# Side-chain changes in a minibinder against a DUF86 domain-containing protein

A methionine lies at the centre of a largely helical site on this target, a DUF86 domain-containing protein from Bacteroidales. The starting design, a 66-residue minibinder, covers it with two helices.

Target sequence: MRQVNPEKESIYYIQQWSKEINCADDFLASMDKVMVFNACVMRLQVIGEQVGKLLSLQPSPLSEYKEIPWLAIYDMRNLISHEYSNVDEQIVFTTIKNDLIELDKVITVLLNKYL

Starting binder sequence: SEAWRERGLRILSRFLRETGEALARGYPLIEAGAVSEAAAEIFRESAREPDRTARELMRALGIDPD

In silico complex, binder last:
Amino acid sequence: MRQVNPEKESIYYIQQWSKEINCADDFLASMDKVMVFNACVMRLQVIGEQVGKLLSLQPSPLSEYKEIPWLAIYDMRNLISHEYSNVDEQIVFTTIKNDLIELDKVITVLLNKYL
Amino acid sequence: SEAWRERGLRILSRFLRETGEALARGYPLIEAGAVSEAAAEIFRESAREPDRTARELMRALGIDPD
């Protein structure tokens, strides 16, 4: 496939950049790691934007998957961006280490199937 | 459809605003020399995707990104 999937690329880079981040406080340990935090936040915003793109389709393919909390997934991006001055590094760390792979799988399936 | 275009414009506008905020935090650190070149490159690489996504959305909405 010639096309690079933006959220797959973003997942890969987030994982590479965060290899030395082992707890949320690590993001604050140096200016270099603050920069890693900022880079990860930007790519999480890209992932959330792709979910928003799917939600904006008419009719939205997400309406057929009621058991998946699509608005909550999209709102993760809104939470990060809307509350940026209040963004807890714990939220970003938890997302990156625990949730990102499952989110990527769901988004990738939907984007390949419906776009 | 007009509804599709309106929702797409809302998404694009939010994306650009929030991306601009993230860029505004990182570039001053690079300009000040406060981070290593390795960290600066990580940030620069991260910033490349928001521009590409914005261009894709503009094209989907019928807006020339150039």

That residue, target Met42, belongs to a nonpolar strip with Met31, Met35 and Val46, bordered by the charged Asp32, Arg43, Glu49 and Arg77. All structures and binding changes described here are computed predictions, not experimental observations. Each design is made from, and compared with, the current lead.

## The loop and the second helix

Design 1 changes Ser36 to Leu in the loop and Glu49 to Met in helix 2, and is predicted to engage the target less strongly than the starting design. Binder Ser36 hydrogen-bonds to target Asp32, while binder Glu49 lies against target Arg43 and Val46. The variant has no reliable pose. Losing the serine hydroxyl may contribute, but the changes are not separated.

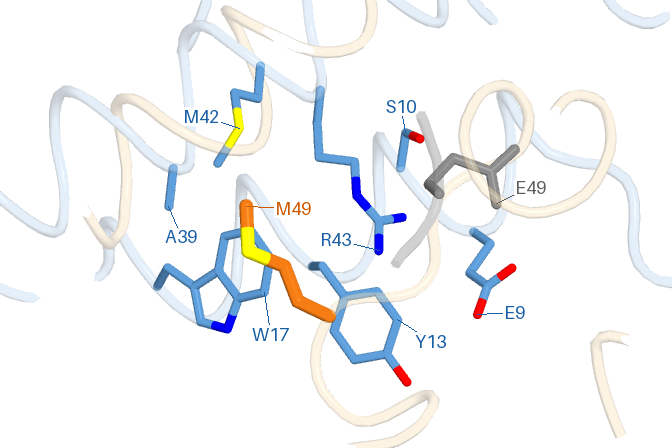
Glu49 to Met, overlaid on the earlier pose near target Glu9 and Arg43, with the old side chain gray, the new one orange and target residues blue. Throughout, dashed lines are the polar contacts of just the one model drawn; some don't hold up in repeat predictions, and the text doesn't count them.

In design 2, introducing Glu45 to Ser and Pro50 to Val into helix 2 greatly improves predicted binding. Ser45 removes a negative charge near target Glu9 and hydrogen-bonds to target Arg43. Val50 rests on target Met42, whereas the proline met target Val46. Binder Ser46 gains contacts with target Met42 and Arg43. Reduced repulsion and a more regular helix could both help, and this design becomes the current lead.

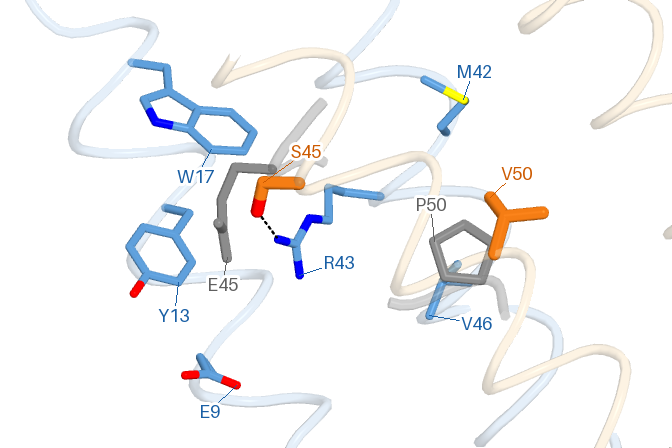
Glu45 to Ser and Pro50 to Val, with target Glu9, Met42, Arg43 and Val46.

## The charged edge and the methionine strip

Design 3 carries Ile11 to Arg in helix 1, and its computed affinity improves. Isoleucine only grazes target Glu49 and Arg77. The longer, positive arginine forms a salt bridge with that glutamate and reaches target Tyr74, which probably explains the gain. Arg11 is carried forward.

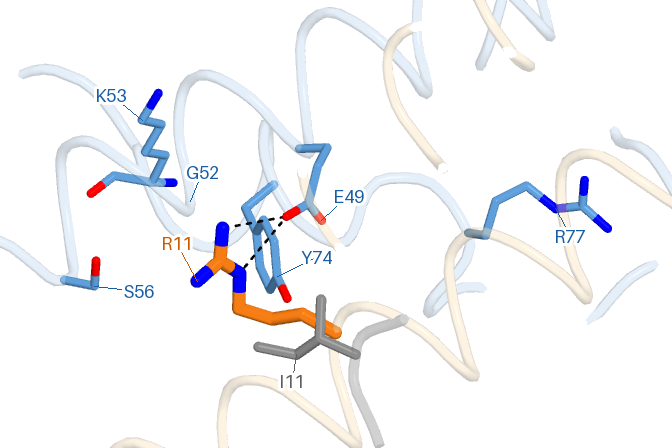
Ile11 to Arg, with target Glu49, Tyr74 and Arg77.

Under Ala34 to Leu, in the loop of design 4, predicted affinity hardly moves. Alanine brushes target Met31, and leucine only skims Met31 and Asp32, so the added bulk appears to bury little surface. Ala34 stays.

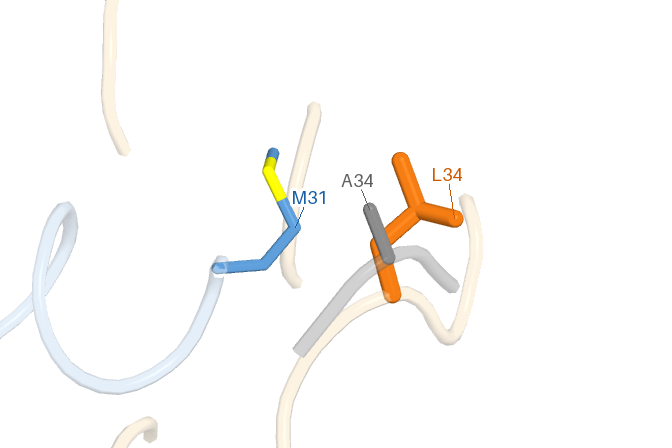
Ala34 to Leu, with target Met31.

Design 5, the Val35 to Met variant, is predicted to engage the target far less strongly than the current lead. This loop valine sits against target Met31 and Met35, and its replacement leaves no dependable pose. A longer, more flexible side chain may fit poorly despite being nonpolar.

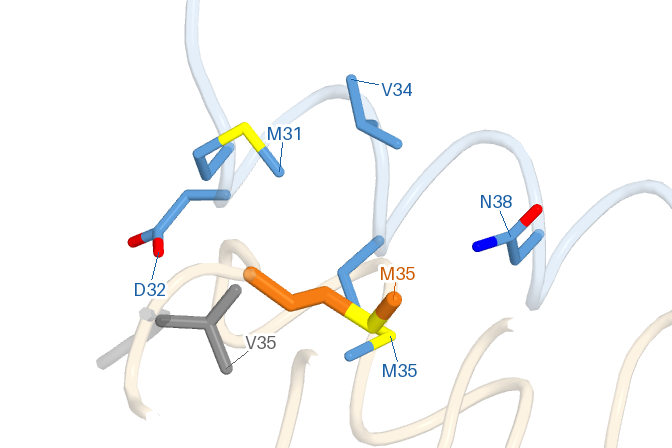
Val35 to Met, overlaid on the earlier pose beside target Met31 and Met35.

Introduced together in design 6, Ala39 to Lys and Phe43 to Tyr severely impair modelled binding. In helix 2 of the current lead, Ala39 touches target Asp32 and Met35, and Phe43 lies among target Met35, Asn38 and Met42. The variant cannot be placed confidently, perhaps because the lysine or the added hydroxyl crowds this close-fitting surface.

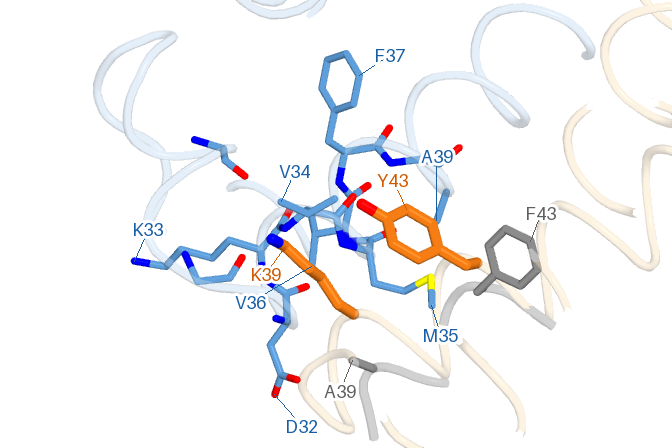
Ala39 to Lys and Phe43 to Tyr, overlaid on the earlier pose near target Asp32, Met35 and Asn38.

Design 7 combines Gly26 to Phe, Ser45 to Tyr and Ser46 to Met, and predicted affinity worsens sharply. Gly26, in helix 1, lightly touches target Met35 and Asn38. Both binder serines hydrogen-bond to target Arg43, and Ser46 also bonds to the backbone of target Ala39. No reliable pose emerges, so added bulk and lost hydrogen bonds both remain possible causes.

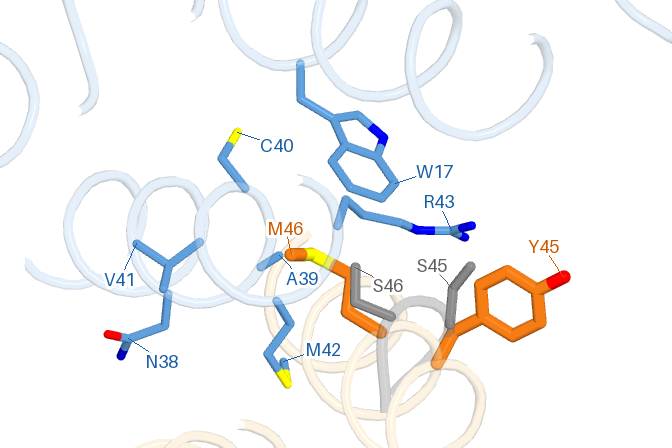
Ser45 to Tyr and Ser46 to Met, overlaid on the earlier pose near target Trp17, Ala39 and Arg43.

Under Arg11 to Gln and Val50 to Phe, the computed affinity of design 8 falls steeply. Neutral Gln11 hydrogen-bonds to target Tyr74 but gives up the salt bridge to target Glu49. Phe50 still meets target Met42 and reaches target Gln45, which loses its contact with binder Thr19. Either the missing charge or the altered packing could be responsible.

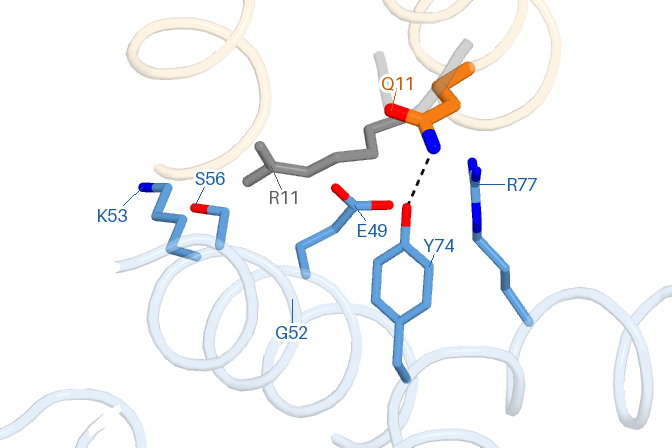
Arg11 to Gln, with target Glu49 and Tyr74.

Design 9, with Phe43 to Ile alone, is expected to bind far less strongly than the current lead. The phenylalanine spans target Met35, Asn38 and Met42, and without it the binder's placement is uncertain. Isoleucine is also hydrophobic, which suggests that the ring's reach and flat shape matter.

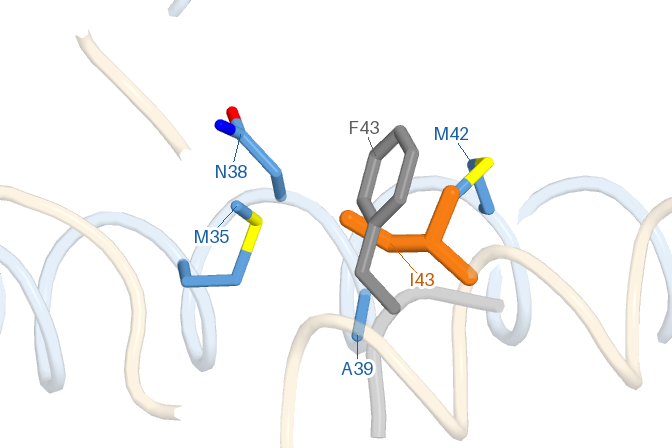
Phe43 to Ile, overlaid on the earlier pose among target Met35, Asn38 and Met42.

In design 10, Val35 to Arg and Ala39 to Tyr greatly impair predicted binding. The original side chains both lie against target Met35, with the valine also on Met31 and the alanine on Asp32. No trustworthy pose results, plausibly because a charge and a large ring replace compact nonpolar groups.

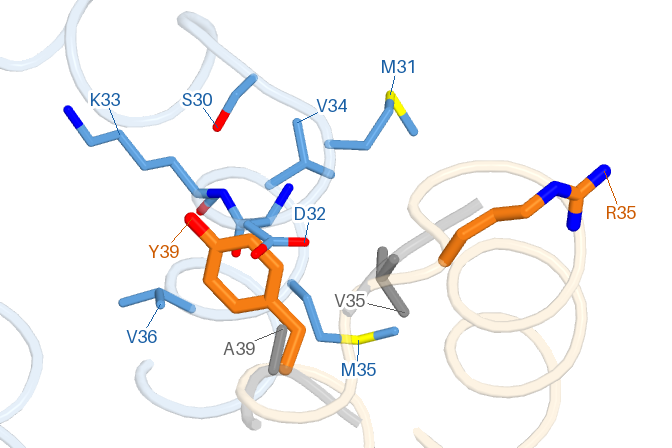
Val35 to Arg and Ala39 to Tyr, overlaid on the earlier pose near target Met31, Asp32 and Met35.

## The tryptophan flank and the central helix faces

Design 11 carries Ile42 to Val in helix 2, and computed affinity is essentially maintained. Both side chains rest on target Trp17, so the extra carbon of isoleucine seems dispensable. The current lead keeps Ile42.

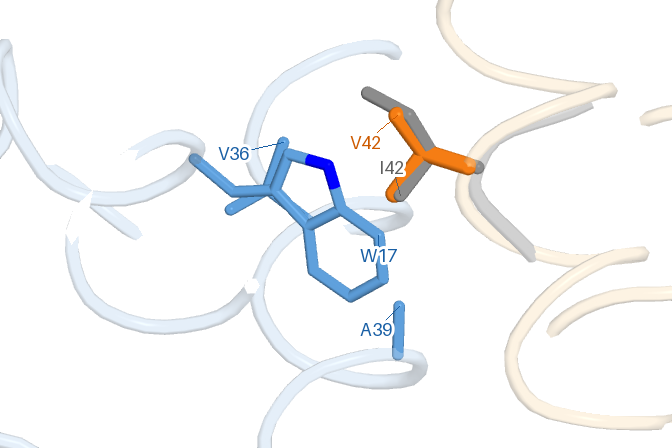
Ile42 to Val, with target Trp17, Val36 and Ala39.

Under Phe15 to Tyr, Ile30 to Phe and Ile42 to Ala, the predicted affinity of design 12 drops sharply. In helix 1, Phe15 covers target Gln45, Val46 and Glu49, and Ile30 meets target Met35. Alanine at binder position 42 would offer target Trp17 less surface. With no confident model of the complex, the loss cannot be assigned to any one change.

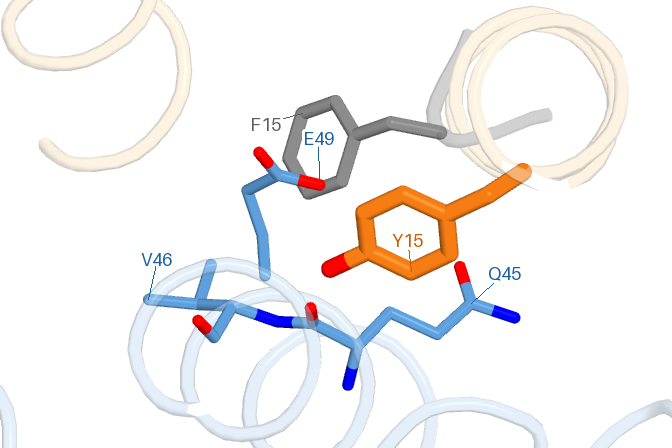
Phe15 to Tyr, overlaid on the earlier pose beside target Gln45, Val46 and Glu49.

Design 13 changes Thr19 to Ser and Ala22 to Val in helix 1 and Thr53 to Phe in helix 2, and is predicted to engage the target more strongly than the current lead. Ser19 retains only a glancing contact with target Gln45. Val22 keeps the alanine's contact with target Met42 and adds Asn38, while Phe53 extends beyond target Glu49 to Val46 and Gln50. Fuller packing may outweigh the loss of a hydrogen bond between binder Arg25 and target Asn38. All three changes are carried forward.

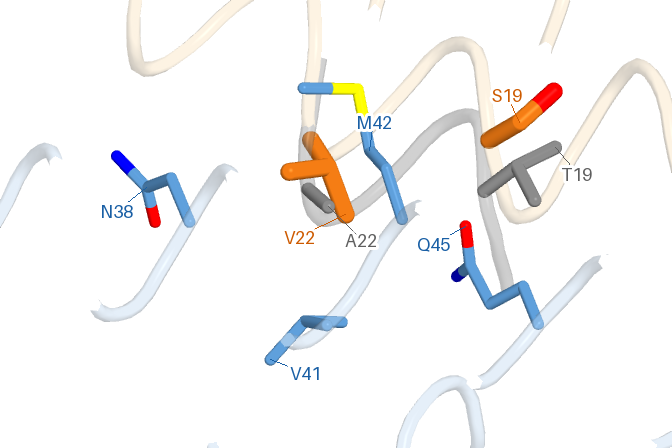
Thr19 to Ser and Ala22 to Val, with target Asn38, Met42 and Gln45.

## The interface rim and adjoining core

Introducing Ser36 to Thr and Phe53 to Ile in design 14 has no appreciable effect on modelled binding. Threonine keeps a hydroxyl and preserves the loop's hydrogen bonds to target Asp32. Ile53 holds on to target Val46 and trades Glu49 and Gln50 for Pro6. The pair appears tolerated but is not adopted.

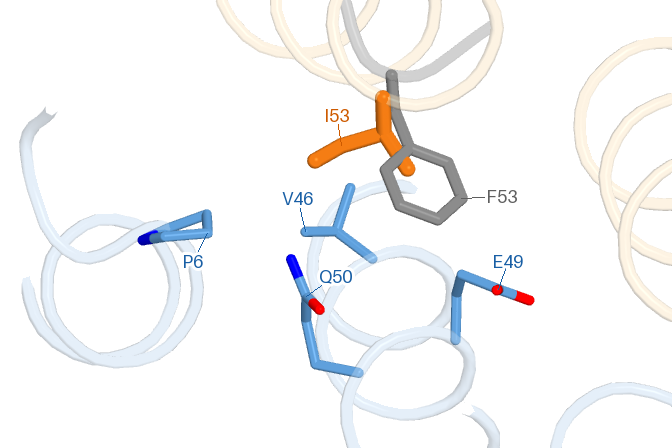
Phe53 to Ile, with target Pro6, Val46, Glu49 and Gln50.

Design 15 carries Leu29 to Tyr in helix 1, and predicted affinity holds about level. Leucine touches target Met31 and Met35, whereas tyrosine meets only Met31. The contacts do not show why this costs so little. Leu29 is retained.

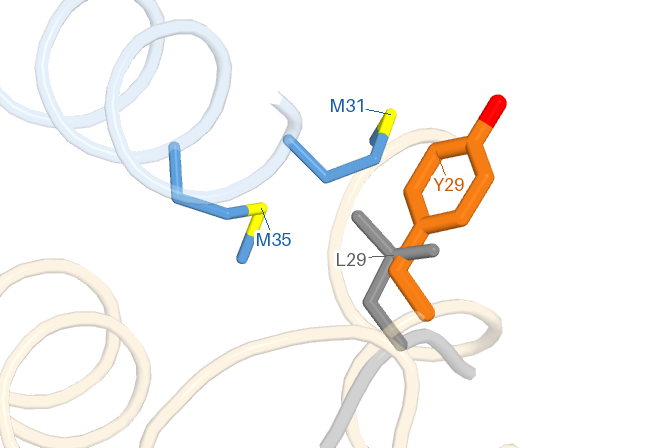
Leu29 to Tyr, with target Met31 and Met35.

Under Val22 to Trp and Leu29 to Gly, the computed affinity of design 16 falls far below that of the current lead. No secure pose is obtained. Tryptophan may be too large where valine meets target Asn38 and Met42. Glycine removes the side chain that covers target Met31 and Met35, and could also loosen helix 1.

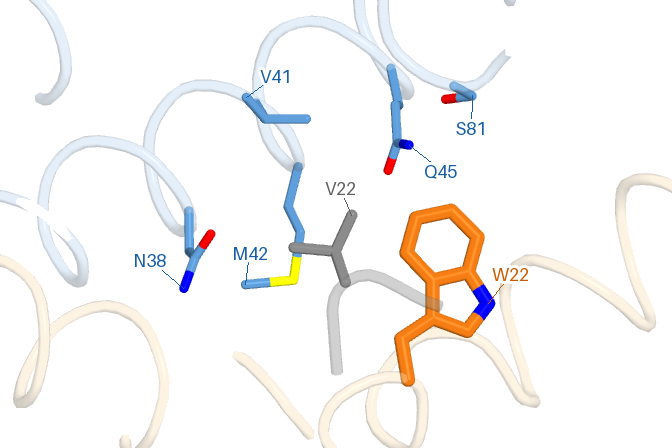
Val22 to Trp, overlaid on the earlier pose near target Asn38, Val41 and Met42.

Design 17, which returns Phe53 to Thr, is predicted to bind about as strongly as the current lead. Threonine keeps the contact with target Glu49 but loses Val46 and Gln50. The ring therefore seems to add little, and the gain in design 13 more likely comes from binder Ser19, Val22 or both. The current lead is unchanged.

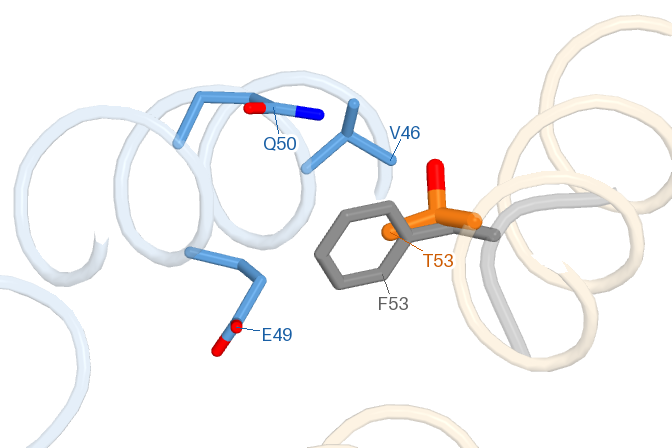
Phe53 to Thr, with target Val46, Glu49 and Gln50.

In design 18, Val35 to Ile and Ser46 to Glu severely impair predicted binding. Binder Val35 fits against target Met31 and Met35, and binder Ser46 is tucked among target Ala39, Met42 and Arg43. The variant has no reliable placement. Glutamate could in principle pair with the arginine but may be too large for this space, and a cost from isoleucine cannot be excluded.

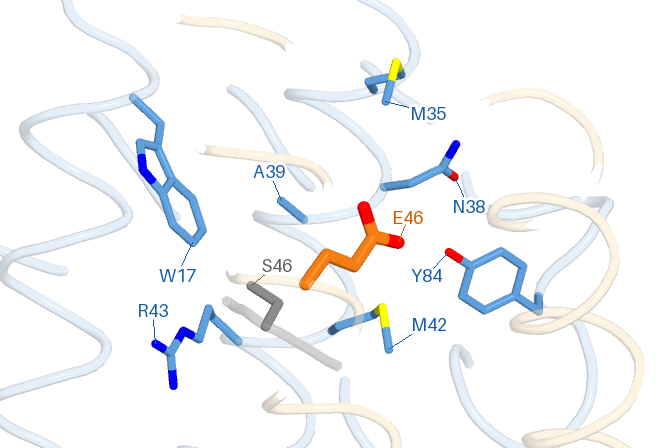
Ser46 to Glu, with target Ala39, Met42 and Arg43.

## What the target wants from a binder

Design 13 ranks best overall, with predicted binding far better than that of the starting design. It carries Ile11 to Arg, Thr19 to Ser, Ala22 to Val, Glu45 to Ser, Pro50 to Val and Thr53 to Phe.

Final binder sequence: SEAWRERGLRRLSRFLRESGEVLARGYPLIEAGAVSEAAAEIFRSSAREVDRFARELMRALGIDPD

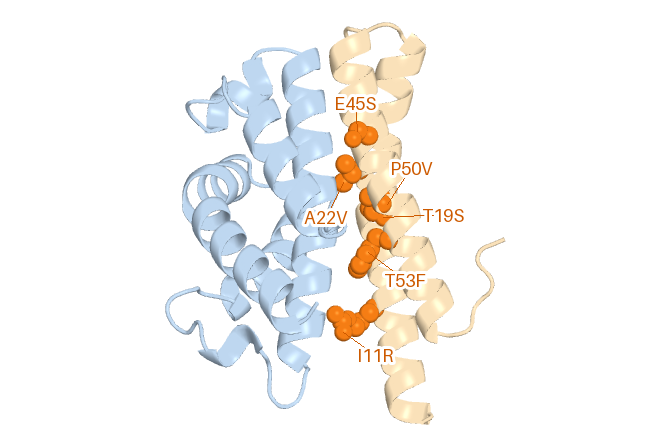
The whole final complex, with the target pale blue, the binder pale orange and side chains that differ from the start shown as orange spheres.

The predictions favor closely fitted nonpolar cover over target Met31, Met35 and Met42. Single changes support a compact valine at binder position 35 and a phenylalanine at 43. Binder Val22, Leu23, Ile30 and Val50 extend this surface, with a small Ala39 alongside, although their individual contributions are not isolated.

Around that core, the predictions favor matched polar groups. Binder Arg11 supplies a positive charge for target Glu49, serine or threonine at binder position 36 bonds to target Asp32, and small, uncharged serines at binder positions 45 and 46 meet target Arg43. Binder positions 29, 34, 42 and 53 tolerate the single replacements tried.

The changes best avoided are lengthening binder Val35 to methionine and removing the ring of Phe43. Combined changes also argue, less directly, against bulky side chains at binder positions 22, 39, 45 and 46, against neutralizing Arg11, and against an acid at position 45, close to target Glu9.